A phenylalanine on a helix of the target, a DUF3313 domain-containing protein from Vibrio, is the landmark of this binding site. Side chains from several parts of the starting design, a helical minibinder of 92 residues, gather around its ring. All structures and outcomes here are computed, and none comes from a binding measurement.

Target sequence: MLRSLLICTCILFFAGCSSHSMYNYYVEPVPITKGVTKYKLGTVKVNLTLGHGAIEGDETFASEEVLNQEFFDDIQKYMQEQGILAASENQESPTVDITIDYKRTFNIGGKALRKPEISHHVVVSQNGKKLADFGMSHYTTKYAYFEEAAVDFKILSFLWDEKDEPKDVDLASQLMIKELAGLGK

Starting binder sequence: QSLFGMNFAGMSEEEKMELFEALTRALEELEEEGEEDSEEYEELLKAAMTLAFHFLYYGKKSGNPEAYQRAIEFFEKRASEEELRSILRLFQ

Predicted starting complex, target first:
Amino acid sequence: MLRSLLICTCILFFAGCSSHSMYNYYVEPVPITKGVTKYKLGTVKVNLTLGHGAIEGDETFASEEVLNQEFFDDIQKYMQEQGILAASENQESPTVDITIDYKRTFNIGGKALRKPEISHHVVVSQNGKKLADFGMSHYTTKYAYFEEAAVDFKILSFLWDEKDEPKDVDLASQLMIKELAGLGK
Amino acid sequence: QSLFGMNFAGMSEEEKMELFEALTRALEELEEEGEEDSEEYEELLKAAMTLAFHFLYYGKKSGNPEAYQRAIEFFEKRASEEELRSILRLFQ
């Protein structure tokens, strides 16, 4: 067996913990029924920030507009999969609006990526009244055990790039909608 | 690559495969003993995974199907089916 020092050194490059805070708020009495309430998808707004090391004028990575469309599509997909998507013309369903602050984080040299830093805020409203909101701040993507190790390997190897970024978008979208699906009593 | 530090960077591909097989045998012994939660198992697993990812990437790029296949078998035995599909997509 090779020396455990090398193994520990490799682990330490990726042993940093993301820090995040989470909250939610409900209007009382709560008009949202867990597992029953469906939502119209309203606005999805992505605010893209480029982290340190971005190459000036580089167009390799998705624009804010493209990233916004990717989030919209994935959010809609997960709402449908969870059975919580209402038709846009349904007047009895509340509307969900989502704001996403997405910080693209670059690896050394700016040609590859690290995991993004993400914050999201989800607001549920109906008839002009806010019924609930929730959010999570300053988090990053976390994959299943072996998948996470594969992602870490690619990041360390400078192989995590614009072709992989949609996977981070997909996972973040899934998280948001899992939270939405769990909303209510 | 810094992840593969001095211990792996000085090894031939044959030496890497020999180490991978030794790590896999040690993992199998611990698995038979029910020691999957031990610190020793975790350390060995991480080392073995690092070599397996190297073989997934290198075997594909260099046309070494035996190394590639060994890495797939490693994950087939241990990872969920969903994780394996995701890993394979990540390395194309």
């Amino acid at each position: 067996m090779l020396r455990s020092l090398l193994i520990c050194t490799c682990i330490l490059f990726f042993a940093g913990c993301s820090s995040h805070s989470m909250y939610n708020y409900y209007v009382e009495p709560v008009p949202i029924t867990k597992g029953v309430t469906k939502y119209k998808l309203g606005t999805v707004k992505v605010n893209l920030t480029l982290g340190h090391g971005a190459i000036e004028g580089d167009e390799t990575f998705a624009s804010e507009e493209v990233l916004n469309q990717e989030f919209f599509d994935d959010i809609q997909k997960y709402m449908q999969e969870q059975g919580i998507l209402a038709a846009s013309e349904n007047q009895e369903s509340p509307t969900v609006d989502i704001t996403i602050d997405y910080k693209r984080t670059f690896n050394i040299g700016g040609k590859a990526l690290r995991k993004p830093e993400i914050s999201h805020h989800v607001v549920v409203s109906q008839n002009g009244k806010k019924l609930a909101d929730f959010g999570m701040s300053h988090y990053t993507t976390k994959y299943a055990y072996f998948e996470e190790a594969a992602v870490d390997f690619k990041i360390l190897s400078f192989l995590w790039d614009e072709k992989d970024e949609p996977k981070d978008v997909d996972l973040a979208s899934q998280l948001m909608i899992k939270e939405l699906a769990g909303l209510g009593k | 690559q810094s992840l593969f530090g001095m211990n792996f960077a000085g090894m031939s591909e044959e030496e890497k495969m020999e180490l991978f097989e030794a790590l896999t045998r040690a993992l199998e012994e611990l698995e038979e003993e029910g020691e999957e939660d031990s610190e020793e198992y975790e350390e060995l697993l991480k080392a073995a995974m690092t070599l397996a990812f190297h073989f997934l990437y290198y075997g594909k790029k260099s046309g070494n199907p035996e190394a590639y296949q060994r890495a797939i078998e490693f994950f087939e035995k241990r990872a969920s089916e969903e994780e394996l599909r995701s890993i394979l997509r990540l390395f194309q």

That phenylalanine is F146. The site also includes the target's aromatic Y145, F153 and W160, its small A149 and A150, and its charged E147, K154 and K167. Binder helices 2 and 4 make most of the starting contacts. Each variant is built on, and compared with, the best design so far, called the baseline.

## Variant 1: N7W/A47Y/Y57T

The N7W/A47Y/Y57T variant shows essentially unchanged predicted binding. Binder positions 7, in a loop, and 47, in helix 2, make no lasting contact with the target before or after. Y57, also in helix 2, rests against the target's L159, whereas the shorter threonine only grazes L159 and F153. The binder repositions and its T50 meets F153, which may offset the loss. The starting design remains the baseline.

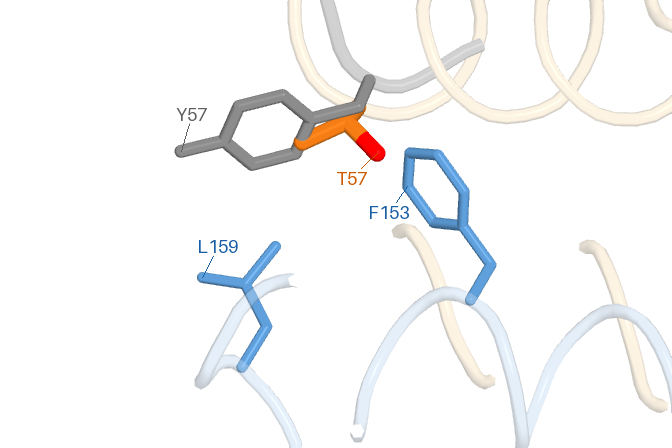
Y57T near target F153 and L159, with the old side chain in gray, the new one in orange and target residues in blue. The close-ups each come from a single predicted structure, whose polar contacts are dashed; the text counts only contacts that most of the models share.

## Variant 2: F53P

Once F53P is introduced, the design becomes a tighter binder in the prediction. Proline touches the same target residues as phenylalanine does from this helix 2 position: A149, A150 and F153. The gains lie elsewhere, as binder H54 and Y57 reach F153 and E83 adds a hydrogen bond to the backbone of target E147. Proline usually strains a helix, but its compact ring may let this one settle closer to the target. F53P joins the baseline.

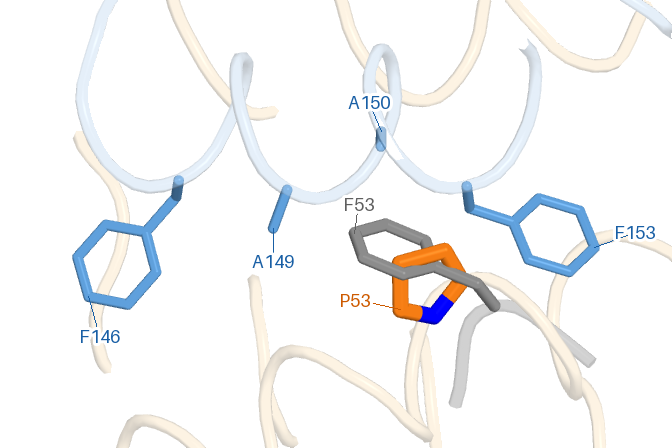
F53P with target F146, A149, A150 and F153.

## Variant 3: A79R

With A79R in place, the binder is predicted to fall far short of the baseline. A79 sits in the loop between helices 3 and 4, against target F146. With arginine there, no reliable binding arrangement emerges, so new contacts cannot be read. A long, charged side chain probably cannot fit where a methyl group meets the ring. Alanine stays.

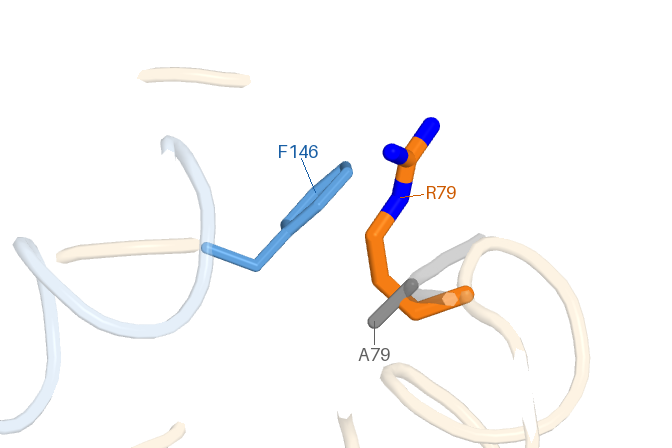
A79R beside target F146, with the variant superimposed on the earlier design's pose.

## Variant 4: H54Y/I87V

The modeled complex suggests that H54Y/I87V loosens binding relative to the baseline. Position 54 in helix 2 touches target F153 with either ring. In helix 4, I87 spans target F146, E147 and A150, while valine, one carbon smaller, keeps only A150. The binder moves and its F74 reaches F146. Thinner packing at position 87 is a plausible cause, although the edits are not tested apart. Neither is kept.

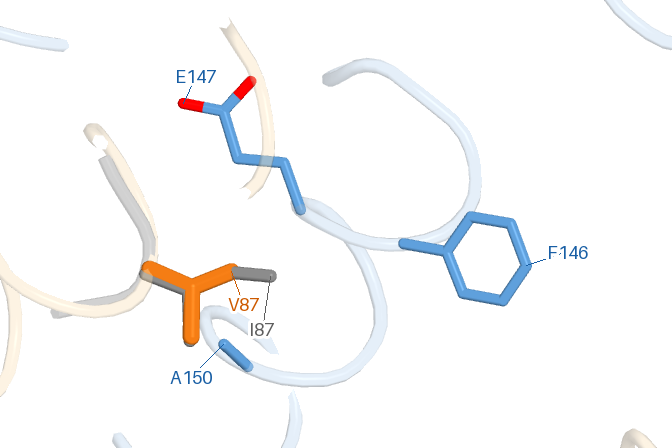
I87V with target F146, E147 and A150, the old binder superimposed on the new pose.

## Variant 5: Y57D/E83D

In simulations of the complex, the Y57D/E83D variant binds far less favorably than the baseline. Binder E83, in helix 4, lies against target A144 and F146 and hydrogen-bonds to the backbone of Y145, F146 and E147. Aspartate has the same charge but a shorter reach, so it loses those bonds and sits near the negative side chain of E147. D57 keeps target F153 but gives up L159. Either change could contribute, and both are dropped.

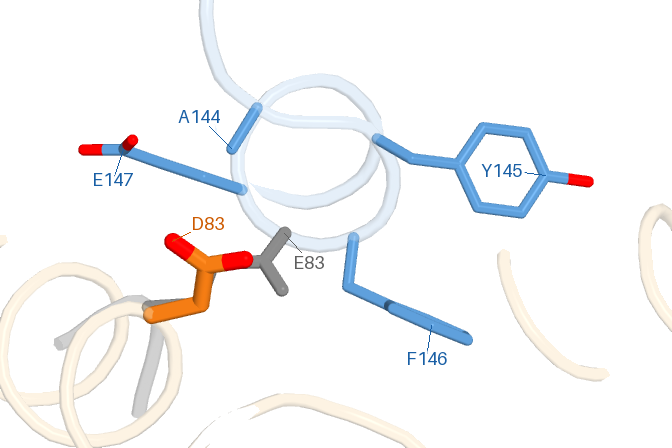
E83D with target A144, Y145, F146 and E147.

## Variant 6: R78K/E83M

The R78K/E83M variant shows much poorer predicted binding. Lysine at position 78 in helix 3 preserves arginine's contact with target F146. Methionine at 83 touches F146 and E147 but has no carboxylate to accept hydrogen bonds from the backbone. Binder P53 also loses target A149, I87 loses A150, and S86 loses its hydrogen bond to K167. This suggests that E83 helps seat the wider interface, though R78K may share the blame. The baseline stands.

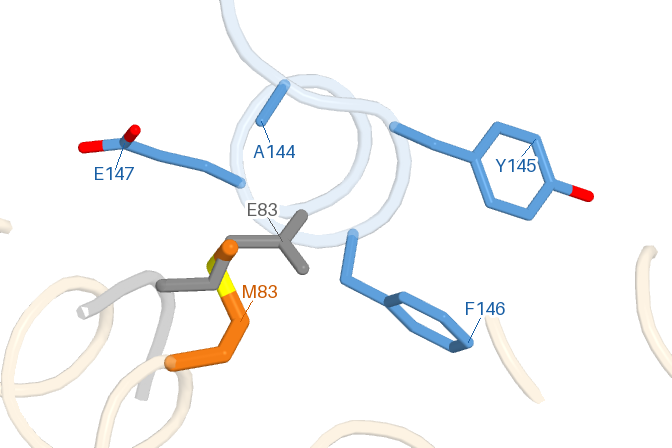
E83M with target A144, Y145, F146 and E147.

## Variant 7: L90V

Once L90V is introduced, the design is expected to be a much weaker binder. L90, in helix 4, reaches target A150, W160 and K167. Valine touches A150 and K154 and retains the backbone hydrogen bond to K154, but it misses W160 and K167. The bond from binder S86 to K167 also disappears. Hydrophobic character alone is evidently not enough, and leucine's reach seems to matter. L90 is retained.

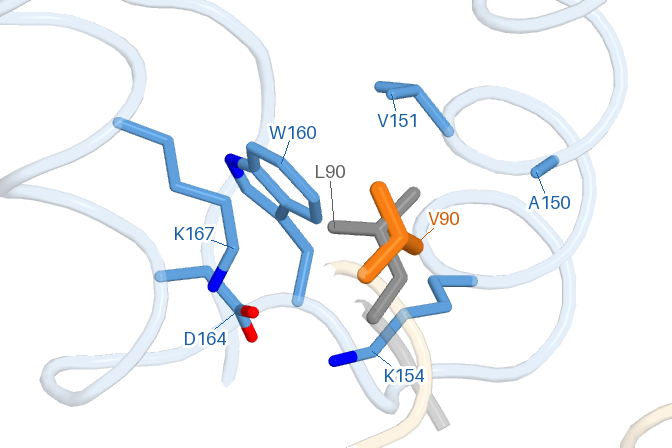
L90V among target A150, K154, W160 and K167.

## Variant 8: M49R/Y57N/R78K

With M49R/Y57N/R78K in place, the binder badly underperforms the baseline in the prediction. M49, in helix 2, lies across target Y145, F146 and A149, while Y57 covers F153 and L159 and R78 touches F146. In the variant the binder is displaced, and none of the replacements holds a stable contact. Charged or polar groups likely suit these nonpolar surfaces poorly, but no single edit can be blamed. All are discarded.

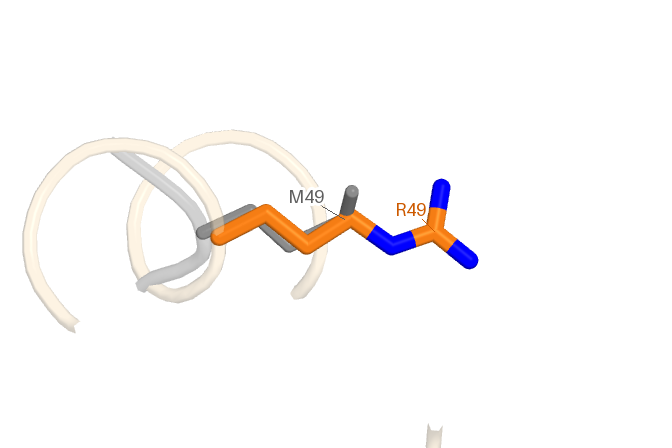
M49R, with the old binder superimposed on the new pose and no target residue close enough to draw.

## Variant 9: K46D/M49T/Y57H

The modeled complex suggests that K46D/M49T/Y57H tightens binding. All three edits lie in helix 2. Position 46 only brushes target Y145, as either lysine or aspartate. Threonine at 49 keeps Y145 and F146 while releasing A149, and histidine at 57 preserves tyrosine's contacts with F153 and L159. Binder F74 now joins the group around F146. Smaller side chains may allow a snugger fit, but the credit belongs to the set, which enters the baseline whole.

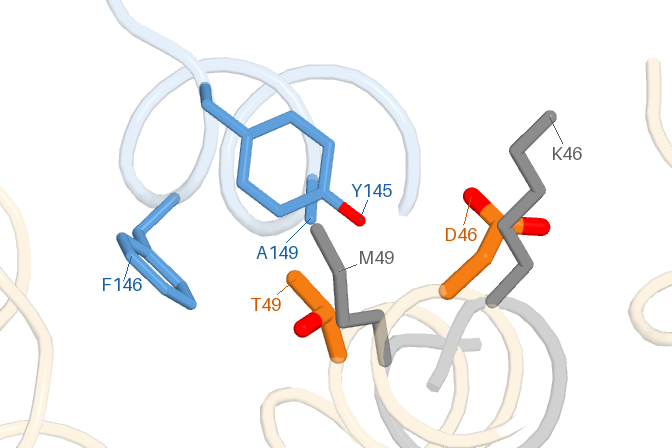
M49T and K46D with target Y145, F146 and A149.

## Variant 10: D46K/P53F

In simulations, the D46K/P53F variant binds far less favorably than the baseline. Both edits restore starting residues, replacing the aspartate near target Y145 and the proline against A149, A150 and F153. The complex has no dependable predicted arrangement. Since K46 and F53 coexist in the starting design, their effect may depend on the newer T49 and H57. D46 and P53 stay.

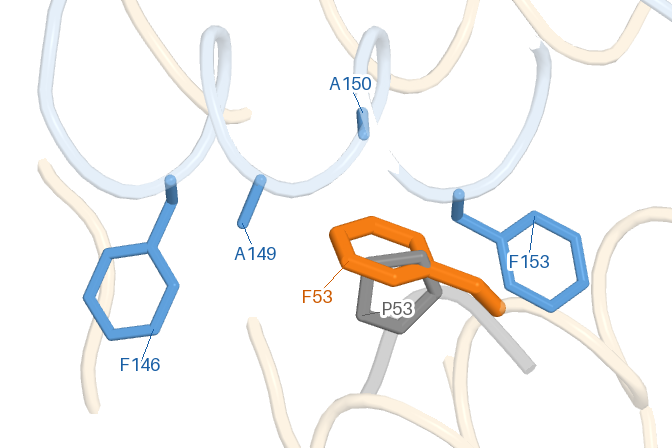
P53F with target F146, A149, A150 and F153.

## Variant 11: A22E/L88I

The A22E/L88I variant shows better predicted binding. Neither position 22 in helix 1 nor position 88 in helix 4 has a persistent target contact before or after. The binder does sit differently on the target, but the contacts do not explain the gain. Both edits are carried forward.

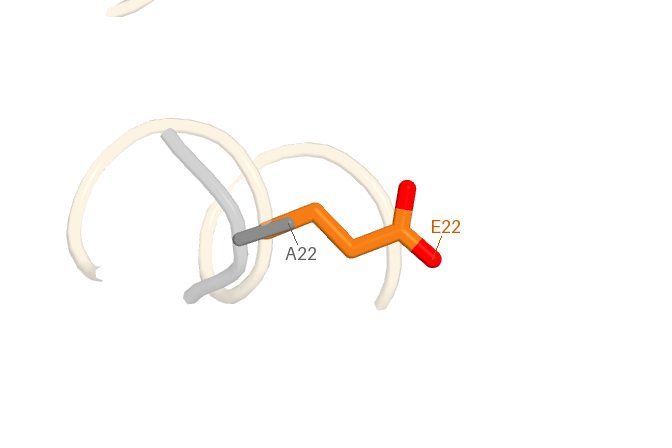
A22E, with no target residue close enough to draw.

## Variant 12: E83R

Once E83R is introduced, the design becomes a far weaker binder in the model. Arginine forms a salt bridge with target E147 and still touches F146, but glutamate's hydrogen bonds to the target backbone vanish. The binder shifts, and although its L90 gains target V151, L45 and F74 leave F146 and S86 lets go of K167. This single edit isolates position 83: an attractive charge pair apparently cannot replace the backbone bonds. E83 remains.

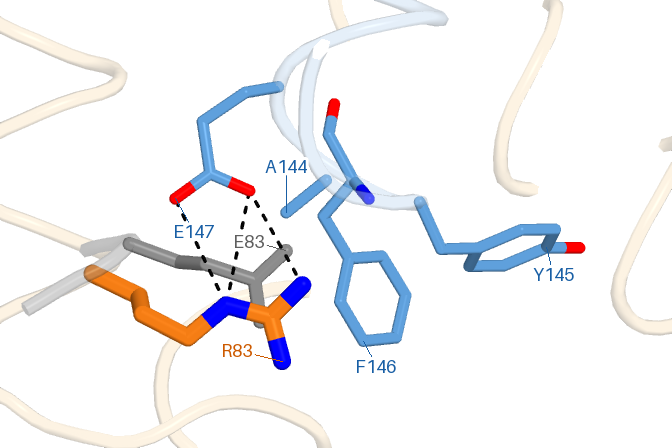
E83R with target A144, Y145, F146 and E147, the old binder superimposed on the new pose.

## Variant 13: P53L

With P53L in place, the binder is predicted to underperform the baseline. Leucine meets target A149, A150 and F153 just as proline does. However, binder T49 loses Y145 and F146, and binder Y58 loses F153. As with phenylalanine, a larger side chain here may hold the rest of helix 2 away from the target. Proline is kept.

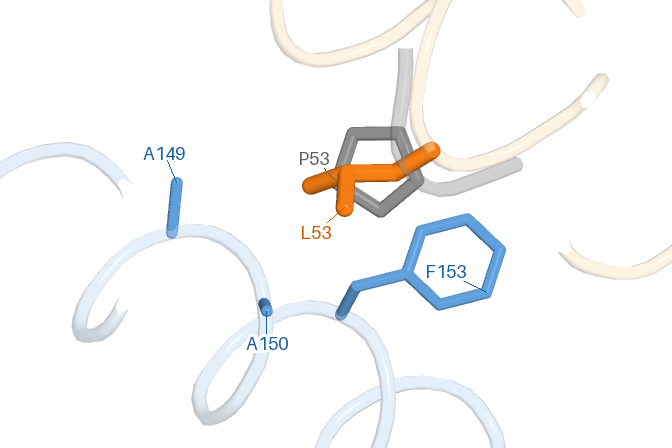
P53L with target A149, A150 and F153.

## Variant 14: F91H

The modeled complex suggests that F91H greatly loosens binding. F91, in helix 4, nestles against target A150, F153 and K154. Histidine only skims them, and the binder changes position. Its smaller, more polar ring is probably a poor substitute in a space lined by a methyl group, an aromatic ring and the hydrocarbon stem of a lysine. The edit is rejected.

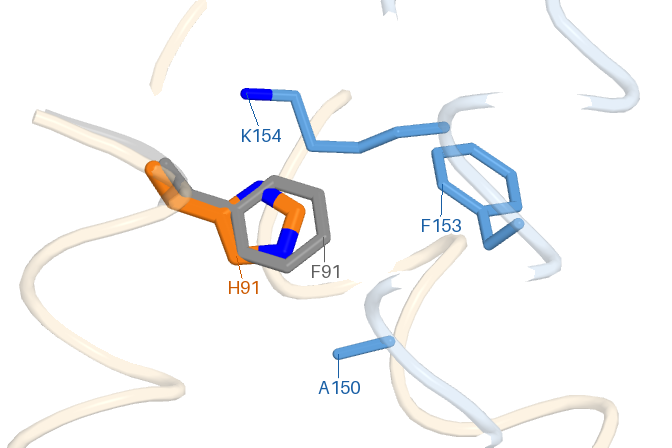
F91H with target A150, F153 and K154.

## Variant 15: T49F

In simulations, the T49F variant binds much less favorably than the baseline. Threonine touches target Y145 and F146, whereas phenylalanine touches Y145 and A149. As the binder moves, its D46 loses a hydrogen bond that it makes to Y145 in the current baseline, and its L90 loses side-chain contact with K154. A rigid, bulky ring seems too much for a position that accommodates threonine or flexible methionine. T49 stays.

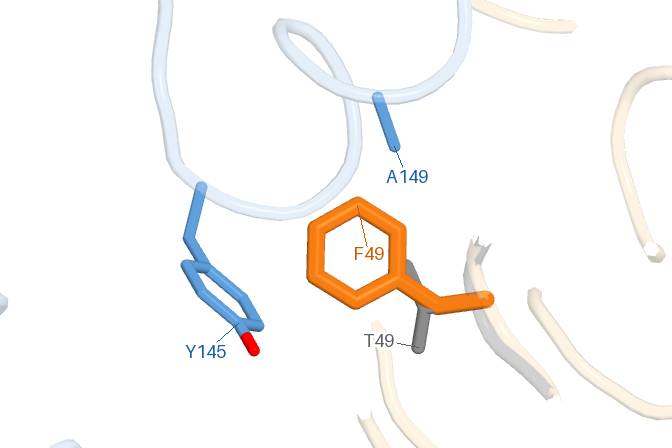
T49F with target Y145 and A149, the old binder superimposed on the new pose.

## Variant 16: H54Y/E83H/L90W

The H54Y/E83H/L90W variant shows far poorer predicted binding. Tyrosine at 54 presses on target F153, which histidine only grazes in this baseline. Tryptophan at 90 spreads over Y143, E147, A150, V151 and K167 but leaves W160. Histidine at 83 touches A144 and E147 without bonding to the backbone. The binder is repositioned, and its S86 loses the bond to K167. The added aromatic contact apparently fails to repay these losses, and none of the edits is kept.

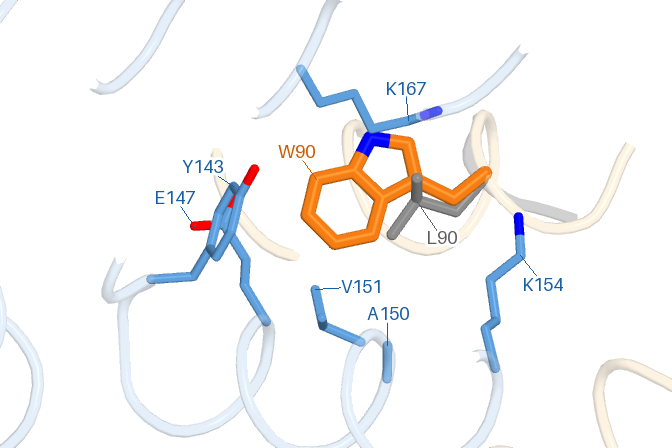
L90W with target Y143, E147, A150, V151, K154 and K167, the old binder superimposed on the new pose.

## Variant 17: R78P/E83K

Once R78P/E83K is introduced, the design is predicted to be a much weaker binder. No credible arrangement of the complex is found. Proline replaces a side chain that touches target F146 and may distort helix 3, while lysine cannot accept the backbone hydrogen bonds that glutamate does. Their separate effects are unknown, and the baseline is unchanged.

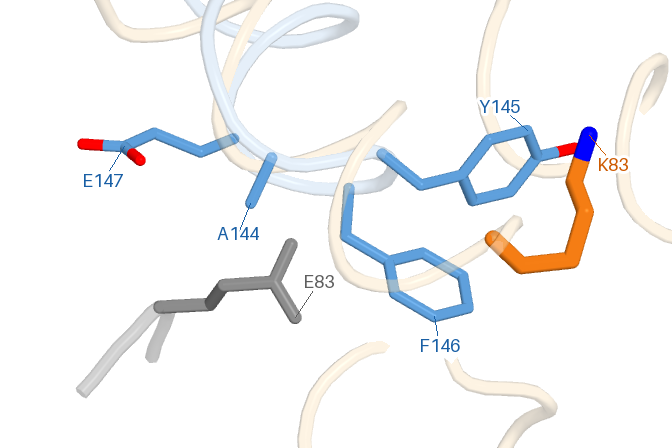
E83K with target A144, Y145, F146 and E147, the variant superimposed on the earlier design's pose.

## The resulting design

The best design overall is variant 11, which carries A22E/K46D/M49T/F53P/Y57H/L88I. It is predicted to bind far better than the starting design, and its interface is modeled with confidence.

Final binder sequence: QSLFGMNFAGMSEEEKMELFEELTRALEELEEEGEEDSEEYEELLDAATTLAPHFLHYGKKSGNPEAYQRAIEFFEKRASEEELRSIIRLFQ

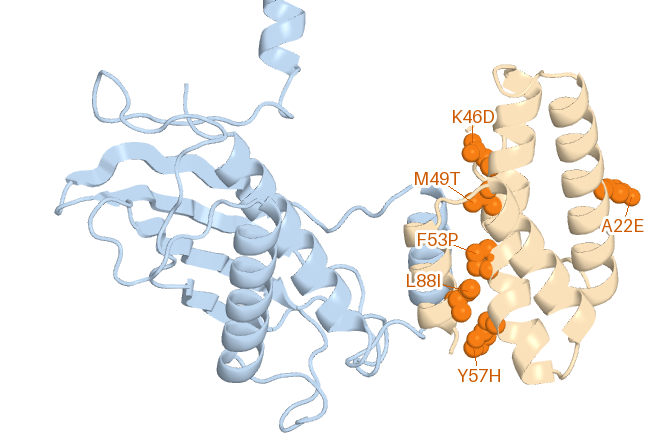
The whole final complex, with the target in pale blue, the binder in pale orange and side chains that differ from the start as orange spheres.

## What this target wants

The predictions favor a binder that encloses target F146, here with L45, T49, F74, F75, R78, A79, E83 and I87. Position 79 does best small, as alanine. Position 83 calls for glutamate, whose length and carboxylate suit the backbone of target Y145 to E147. Every variant that replaces it fares much worse, even one that gains a salt bridge.

Along helix 4, the models favor well-fitted hydrophobic side chains: leucine at 90 to reach target W160 and K167, phenylalanine at 91 against A150, F153 and K154, and probably isoleucine at 87. Beside them, binder S86 hydrogen-bonds to target E147 and K167.

Along helix 2, they favor compact residues, with proline at 53 against the target's alanines and threonine at 49 against Y145 and F146. Threonine arrives together with D46, which bonds to Y145 in the final model, and H57, which covers F153 and L159. The changes to avoid are added bulk at 49, 53 or 79, a shorter side chain at 90, a more polar ring at 91, and any loss of E83's hydrogen bonds to the target backbone.